A leucine on a strand of Mb0899c, an uncharacterized protein from Mycobacterium bovis, lies against two helices of a 93-residue minibinder. Around this leucine, the target offers a mix of nonpolar side chains, exposed backbone and charged groups.

Target sequence: WLLVRGHGPQQPEISAYSHGHLTRVGPYLYCNVVDLDDCQTPQAQGELPVSERYPVQLSVPEVISRAPWRLLQVYQDPANTTSTLFRPDTRLAVTIPTVDPQRGRLTGIVVQLLTLVVDHSGELRDVPHAEWSVRLIF

Starting binder: VSKSFLRRLLRQAKRAGRDLRKGRKSPKEVKEAFKKILIEFLREVNGDEGRAMLDNFNYRPKDSYGARPRTPFAEVEWLAEALIKILEELIAQ

Here is the predicted structure of the unmutated complex.
Amino acid sequence: WLLVRGHGPQQPEISAYSHGHLTRVGPYLYCNVVDLDDCQTPQAQGELPVSERYPVQLSVPEVISRAPWRLLQVYQDPANTTSTLFRPDTRLAVTIPTVDPQRGRLTGIVVQLLTLVVDHSGELRDVPHAEWSVRLIF
Amino acid sequence: VSKSFLRRLLRQAKRAGRDLRKGRKSPKEVKEAFKKILIEFLREVNGDEGRAMLDNFNYRPKDSYGARPRTPFAEVEWLAEALIKILEELIAQ
């Protein structure tokens, strides 16, 4: 038992792999789950070289997969962004094609770790308290 | 904040989630129960400033990125999982 185990948790990383290229990314926004005024912006948006022939294999660590989390797939036209909500303990890894016939090229992947707030109108809402981002480079 | 207090809130959240799944309460009623649980938690942690903290958040809502569950039932079921997970993490600390 250390006087200062220094059990400050290391910020979790996600990983993205495609056809021989791997990137591990820390959060570009990381806030306390119950205090959204207590945030860090460590940056380090990841970059991953990709091609139309091979998908991205995205993996999240247990600290993310055990909580409710959201995947955003950002396309050439950001208006085509899709999102997928994952319930806790359902998915650790996702295979994401780099081209969608209707949406075009996938240009970014965002992972969001969610918390709850009561907004000014008195509504209970989910909001991200941490985000990870990977830019796909064709 | 005591662990017995957090466990009481966790029991309330789980009960409300069961009421939703068994059809004993509407999604609206259960969402209100979750809101009250969160408010009670924030007041205990920050005293009367808990509501003021929510008012002072520099939260910038994401626009079209944040798709929500399609039905009121699915929305509240998701909120239940989120609230329960938050409480469980706090108890584990």

All structures and binding effects here are computed predictions, not experimental measurements. Each candidate is compared with the working design, the best so far. Residues belong to the binder unless labelled as the target's.

## Candidate 1

Problem: Say we put F34V, A52Q and D63P into the binder. Phe34 on helix 2 grazes target Leu124, while loop residues Ala52 and Asp63 make no lasting contact. Gain, loss, or no real change in binding?

Solution: A predicted gain, and this becomes the working design. The binder shifts, Val34 settles against target Leu124, and Tyr59 reaches target Pro128. The smaller valine may seat the helix better, though proline could also help by stiffening the loop.

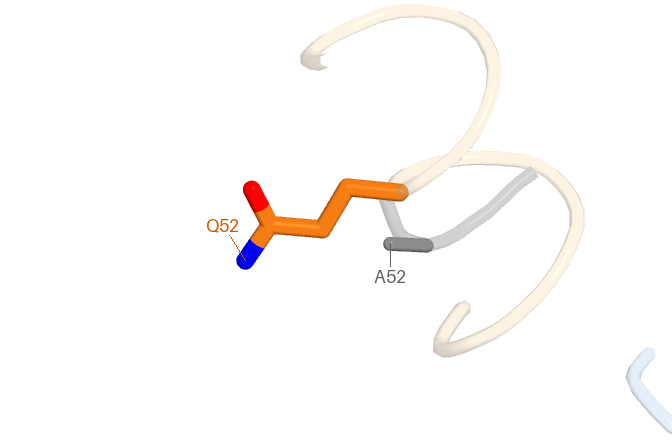
A52Q has no target residue near enough to draw; close-ups show old side chains in gray, new ones in orange and target residues in blue. Only one of the repeated predictions is pictured each time, with dashes for its possible hydrogen bonds; the discussion ignores those that don't recur across predictions.

## Candidate 2

Problem: Loop residue Tyr59 rests on target Val127 and Pro128, and Ala82 on helix 3 meets target Pro68 and Leu116. True or false: with Y59L and A82Y, the binder no longer binds as well.

Solution: True; predicted binding is far weaker. No reliable pose emerges. Tyrosine may be too large for the space at 82, but its effect is not isolated.

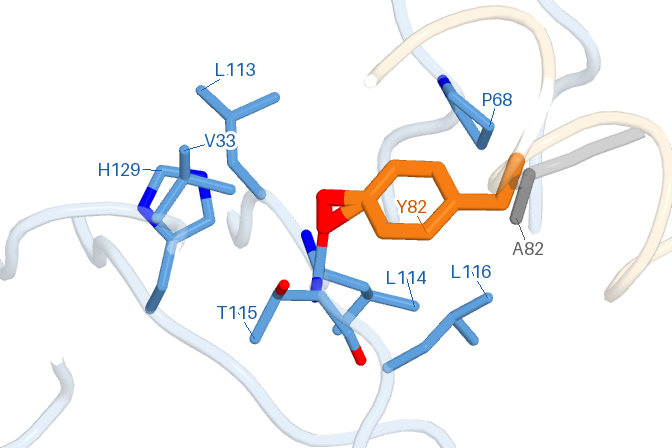
A82Y with target residues including Pro68, Leu114 and Leu116.

## Candidate 3

Problem: Lys35 on helix 2 lies along target Val118 and Leu124 and hydrogen-bonds to the target's Gly122 backbone. Ile86 on helix 3 touches target Val33 and Thr115. Would K35Y with I86M make a stronger or weaker binder?

Solution: Much weaker, by prediction, with an uncertain placement. Plausibly, a rigid ring cannot mimic lysine's flexible stem and charged tip, or methionine fits less snugly than isoleucine.

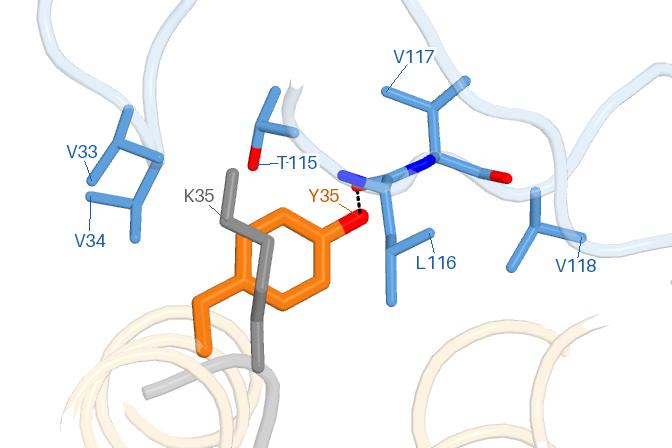
K35Y near target Leu116, Val117 and Val118, with the old binder overlaid on the new pose.

## Candidate 4

Problem: Leu38 on helix 2 contacts target Leu116 and Val117. In the loop, Tyr65 touches target Thr81, and Arg70 forms a salt bridge with target Asp126. Explain whether the L38N, Y65K and R70K variant gains or loses affinity.

Solution: It loses a great deal of predicted affinity. Without a dependable pose, lost nonpolar packing and an altered salt bridge remain only possible causes.

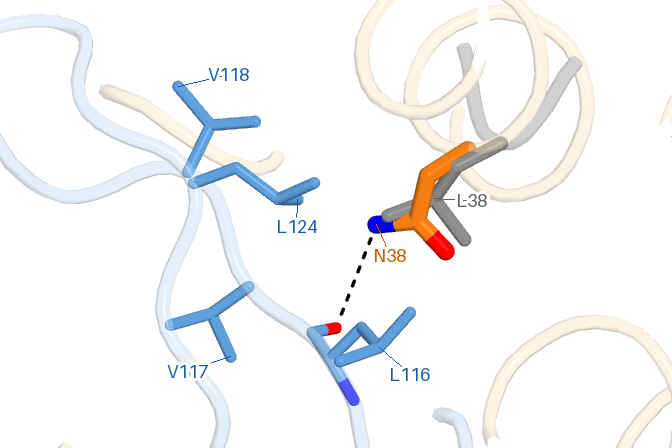
L38N with target Leu116, Val117, Val118 and Leu124.

## Candidate 5

Problem: On helix 3, Glu77 pairs with target Arg87, and Ile86 meets target Val33 and Thr115. Do E77D and I86A improve binding?

Solution: No, a large predicted regression, with no trustworthy placement. Both side chains shorten, so aspartate may fall short of its partner, or alanine may leave a gap.

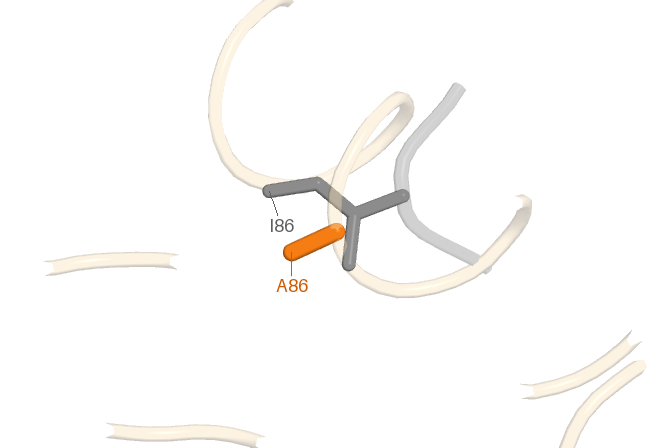
I86A, with the old binder overlaid on the new pose and no target residue close enough to draw.

## Candidate 6

Problem: Say we introduce I39V and L79N. Ile39 on helix 2 brushes target Val118, and Leu79 on helix 3 presses against target Leu124. Gain, loss, or no real change?

Solution: A predicted loss. Val39 keeps the faint contact, and Asn79 sits against target Leu116 and Leu124. Burying a polar amide between leucines is the likelier cost.

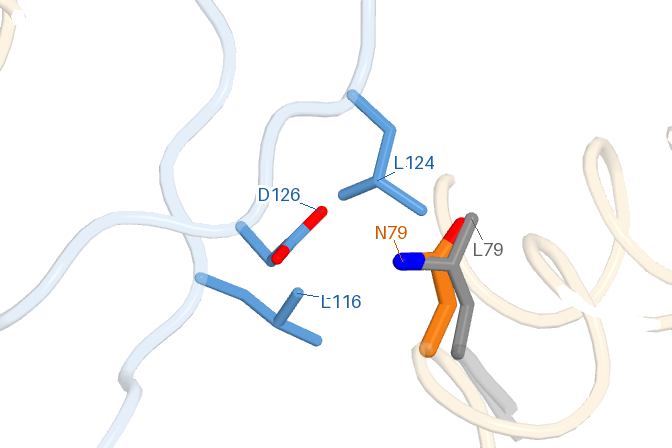
L79N with target Leu116, Leu124 and Asp126.

## Candidate 7

Problem: Leu38 contacts target Leu116 and Val117, and loop residue Leu54 touches target Val118. True or false: with L38N and L54T, the binder no longer binds as well.

Solution: False; it is predicted to bind about as well, and the working design stays. Asn38 meets target Leu124, while Thr54's backbone hydrogen-bonds to target His120. New loop contacts may offset the lost packing. Evidently L38N does not always bring the collapse seen in candidate 4.

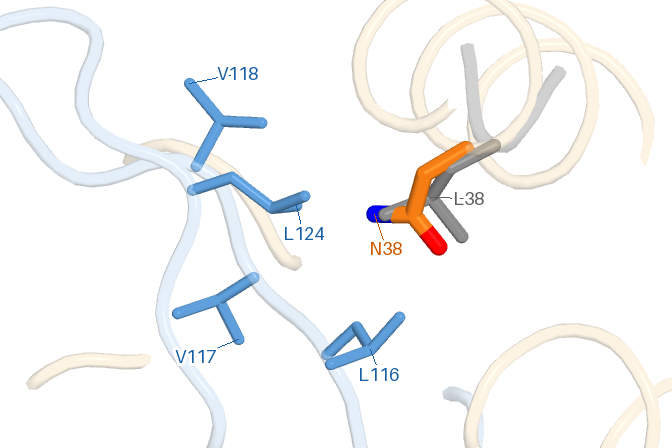
L38N beside target Leu116, Val117 and Leu124.

## Candidate 8

Problem: Val34 touches target Leu124, Tyr59 covers target Val127 and Pro128, and Arg70 pairs with target Asp126. If V34P, Y59M and R70L were made, would you call the binder stronger or weaker?

Solution: Far weaker in the prediction, which yields no convincing pose. Proline may disrupt helix 2, and leucine cannot keep the salt bridge, but the causes cannot be separated.

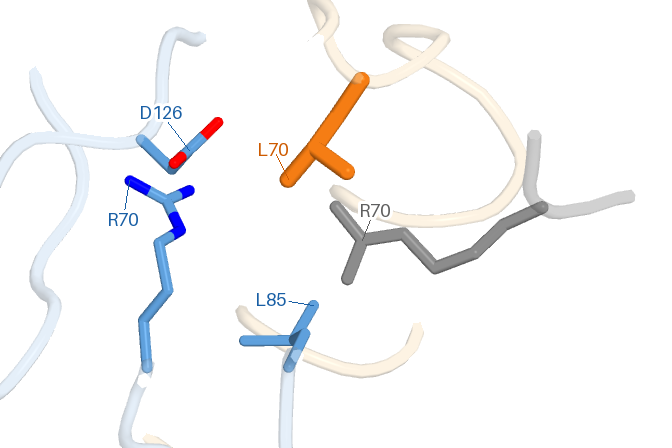
R70L with target Arg70, Leu85 and Asp126, the old binder overlaid on the new pose.

## Candidate 9

Problem: On helix 3, Glu81 and Lys85 form salt bridges with target Arg87 and Asp89 respectively, and both touch target Pro88. Explain whether E81D with K85A gains or loses affinity.

Solution: It gains predicted affinity and becomes the working design. Asp81 keeps its bridge, while Ala85 only skims target Pro68. The contacts do not explain the gain, though the lysine's bridge appears dispensable.

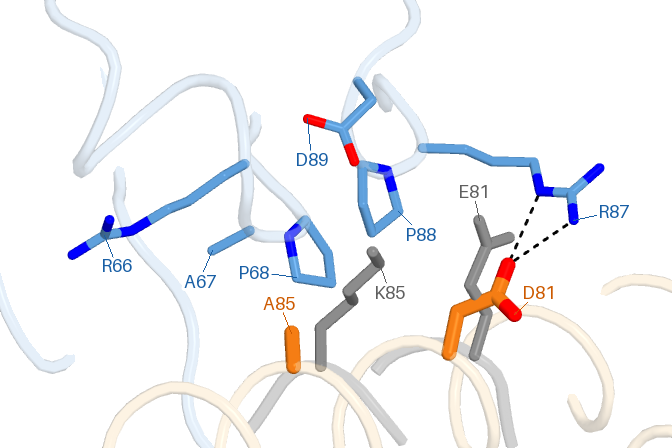
K85A and E81D with target Pro68, Arg87, Pro88 and Asp89.

## Candidate 10

Problem: Leu38 and Ala82 both touch target Leu116, and Leu38 also reaches target Val117. Does the L38H and A82V variant represent an improvement?

Solution: Yes, a large predicted improvement, and both substitutions carry forward. His38 hydrogen-bonds to the target's Leu116 backbone and lies against target Leu116 and Leu124. Val82 nestles among target Pro68, Leu114, Thr115 and Leu116, while helix 2 gains contacts with target Val34. Satisfying a backbone group and filling a hollow may both contribute.

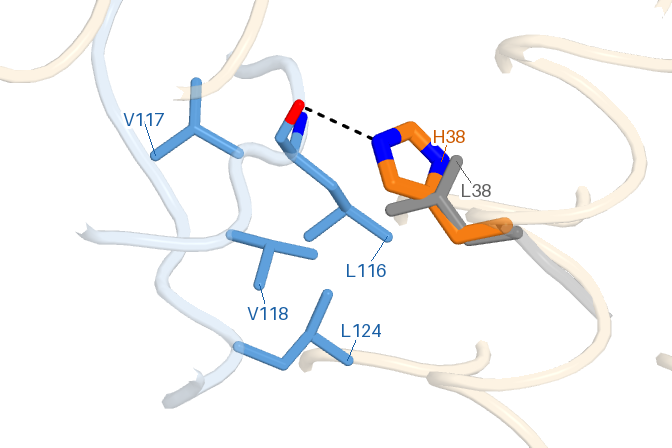
L38H with target Leu116, Val117, Val118 and Leu124.

## Candidate 11

Problem: Say we make H38Q, V45A and M53L. His38 bonds to the target's Leu116 backbone, Val45 on helix 2 touches target Val34, and loop residue Met53 meets target His120. Gain, loss, or no real change?

Solution: A computed loss. In a shifted pose, Gln38 keeps the hydrogen bond but stops packing against target Leu116. Ala45 loses target Val34, although Leu53 reaches it. Thinner packing along helix 2 may be responsible.

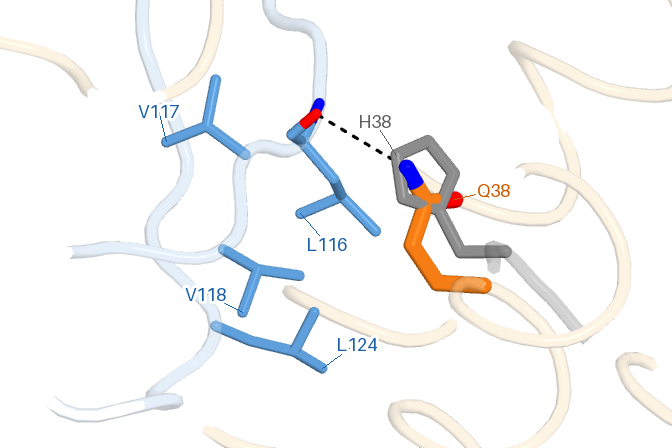
H38Q beside target Leu116 and Leu124.

## Candidate 12

Problem: Loop residue Ala67 grazes target Arg70, Ser83 and Leu85, and Val82 sits between target Pro68 and Leu116. True or false: A67E with V82I weakens binding.

Solution: False; modelled binding is about equal, and neither is kept. The binder shifts, Glu67 meets target Ser83, and Ile82 retains valine's partners while adding target Asp126. The hollow apparently accepts a slightly larger branched residue.

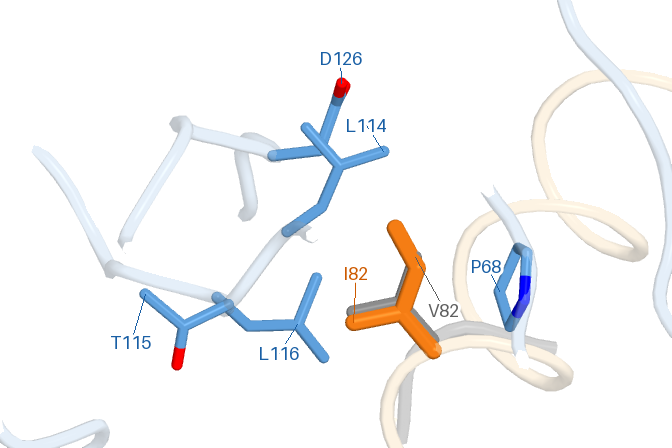
V82I among target Pro68, Leu114, Thr115, Leu116 and Asp126.

## Candidate 13

Problem: Neither Gly17 on helix 1 nor Leu90 on helix 3 holds a consistent target contact. Would G17L with L90M give a stronger or weaker binder?

Solution: Neither; predicted binding is comparable, and the working design stands. Leu17 stays off the target and Met90 just brushes target Val33, probably too little to matter.

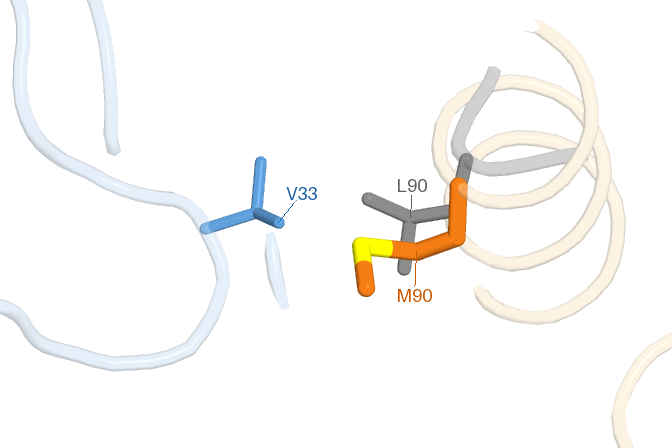
L90M near target Val33.

## Candidate 14

Problem: His38 bonds to the target's Leu116 backbone, Ala67 skims target Ser83, and Asp81 pairs with target Arg87. Explain whether the H38I, A67L and D81L variant gains or loses affinity.

Solution: It loses predicted affinity. After a shift, Ile38, Leu67 and Leu81 each touch those same partners, but the hydrogen bond and salt bridge are gone. The hydrogen bond may be the costlier loss, though nothing here isolates it.

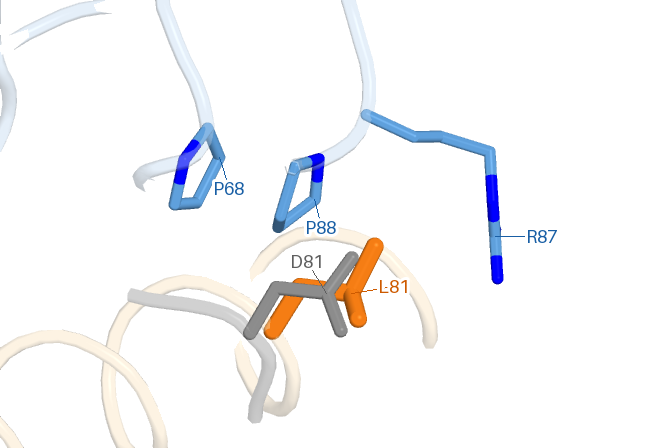
D81L with target Pro68, Arg87 and Pro88.

## Candidate 15

Problem: Asn46 on helix 2 hydrogen-bonds to the target's Val34 backbone, and Leu79 contacts target Leu124 and Asp126. Do N46V and L79Y improve binding?

Solution: No, a predicted regression. Val46 trades its bond for packing. Tyr79 adds target Leu116 and Arg125 and bonds to the target's Leu124 backbone, yet the binder moves and helix 2 loses some contacts. The bulky ring may push it out of position.

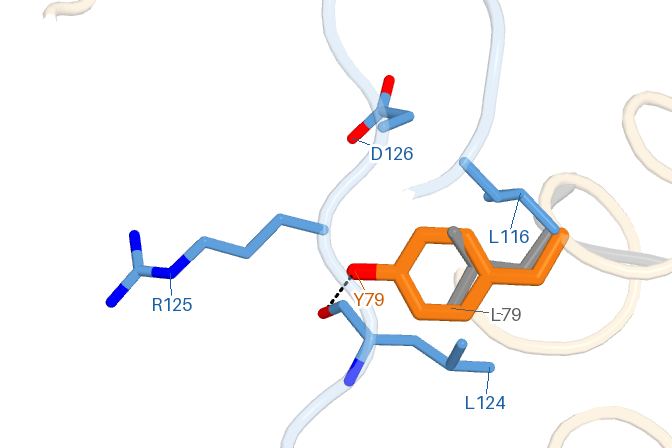
L79Y with target Leu116, Leu124, Arg125 and Asp126.

## Candidate 16

Problem: Say we build in F41L, F57P and L90M. Phe41 on helix 2 touches target Val34, while loop residue Phe57 and Leu90 lack stable partners. Gain, loss, or no real change?

Solution: A predicted gain, giving a new working design. Leu41 keeps target Val34, and Met90 now rests on target Val33 and Val34. Since L90M brings no evident gain in candidate 13, the smaller Leu41 or a stiffer loop may matter, perhaps by letting methionine settle in.

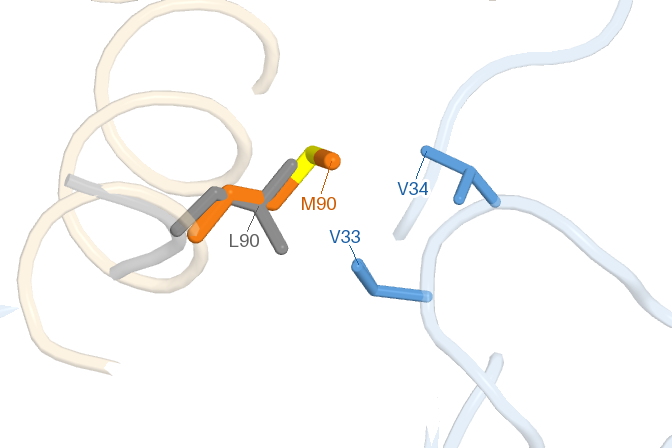
L90M with target Val33 and Val34.

## Candidate 17

Problem: Asn46 bonds to the target's Val34 backbone. In the loop, Gln52 has no regular partner and Pro61 touches target Pro128. True or false: N46L, Q52W and P61Y together weaken binding.

Solution: False; expected binding is about the same, and none is kept. Leu46 meets target Asp35, Trp52 finds no partner, and Tyr61 spans target Val127 and Pro128. Added packing may balance the lost bond.

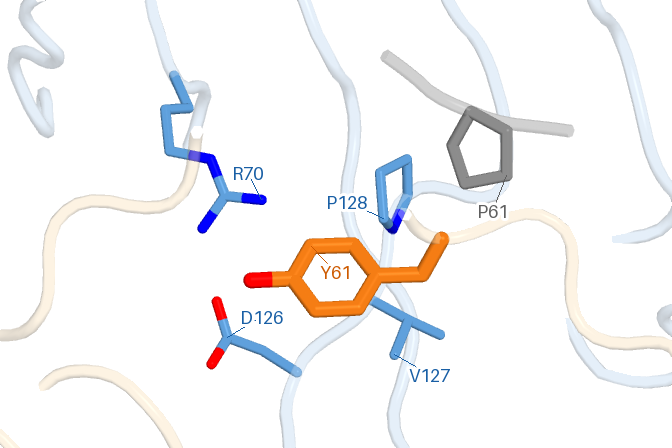
P61Y near target Val127 and Pro128, with the old binder overlaid on the new pose.

## Candidate 18

Problem: Gln52 lacks a lasting contact, while Asp81 pairs with target Arg87 and touches target Pro68 and Pro88. With Q52F and D81M, is the binder stronger or weaker?

Solution: Neither, by prediction, so the working design stays. Phe52 reaches target Leu36 and Val117 and forms a backbone hydrogen bond with target Val118. Met81 leans on target Arg87 without a salt bridge. Either that bridge matters little or the loop compensates.

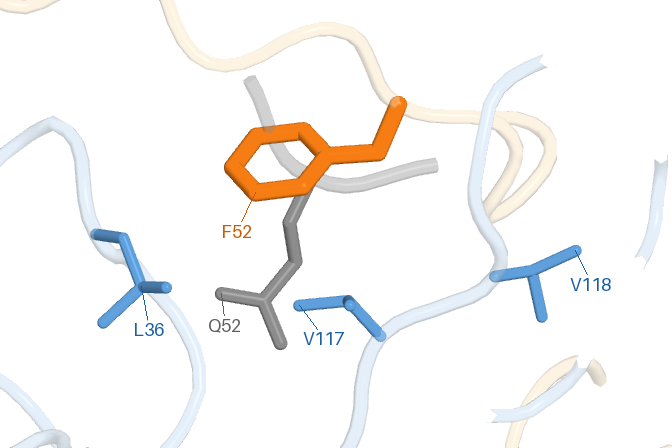
Q52F with target Leu36, Val117 and Val118, the old binder overlaid on the new pose.

## Candidate 19

Problem: Tyr59 contacts target Leu29, Cys31, Leu36, Cys39 and Pro128. Trp78 on helix 3 covers target Pro68, Trp69, Leu85, Phe86 and Leu114 and hydrogen-bonds to target Asp126. Do Y59I and W78Y improve binding?

Solution: No; predicted binding is neither better nor worse, and the pair is not kept. Ile59 retains only target Leu36. Tyr78 covers much of the same patch and bonds to the backbones of target Trp69 and Phe86, possibly making up the difference.

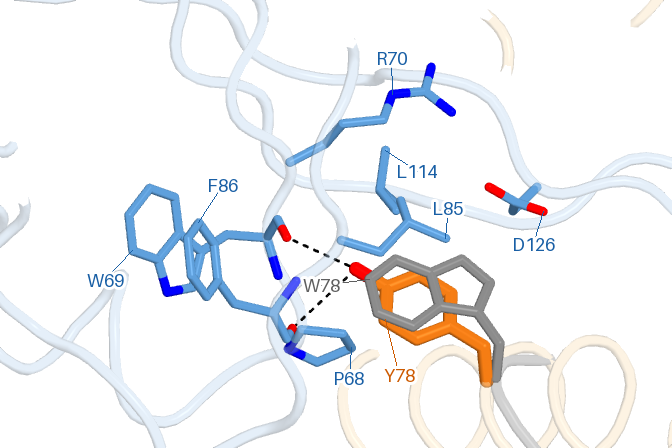
W78Y among target Pro68, Trp69, Leu85, Phe86 and Leu114.

## What the target wants

The best design overall is candidate 16, predicted to bind far better than the start and with a confidently modelled interface. It carries F34V, L38H, F41L, A52Q, F57P, D63P, E81D, A82V, K85A and L90M.

Final binder: VSKSFLRRLLRQAKRAGRDLRKGRKSPKEVKEAVKKIHIELLREVNGDEGRQMLDNPNYRPKPSYGARPRTPFAEVEWLADVLIAILEEMIAQ

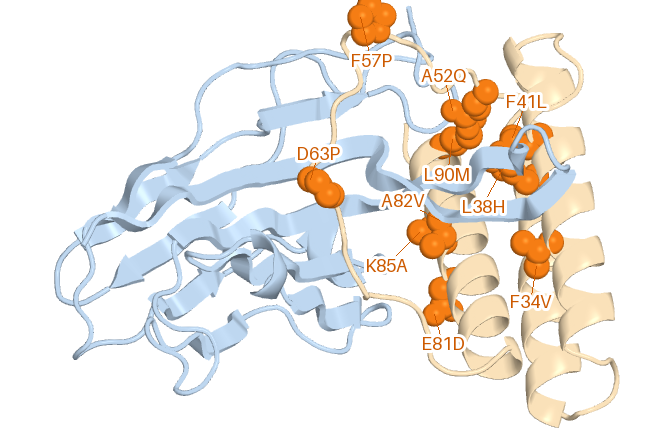
The whole final complex, with the target pale blue, the binder pale orange and side chains that differ from the start as orange spheres.

Because substitutions come in groups, preferences at single positions are inferences. Around target Leu116 and Leu124, the predictions favor close, moderately sized packing: valine at binder position 34, leucine at 79, and valine or isoleucine at 82. Histidine suits 38, where it both packs and bonds to the target backbone.

Nearby, they favor an aromatic hydrogen-bond donor at 78, and nonpolar Leu41, Ile86 and Met90 against the target loop bearing Val33 and Val34. Lys35 reaches the target backbone, and acidic residues at 77 and 81 complement target Arg87, though the charge at 81 appears replaceable. Alanine suffices at 85, and loop position 52 tolerates variety.

The predictions argue against tyrosine at 35, 79 or 82, asparagine at 79, and proline within helix 2. They also suggest caution in replacing Arg70 or Ile86, since every candidate that does so is predicted to bind far less well.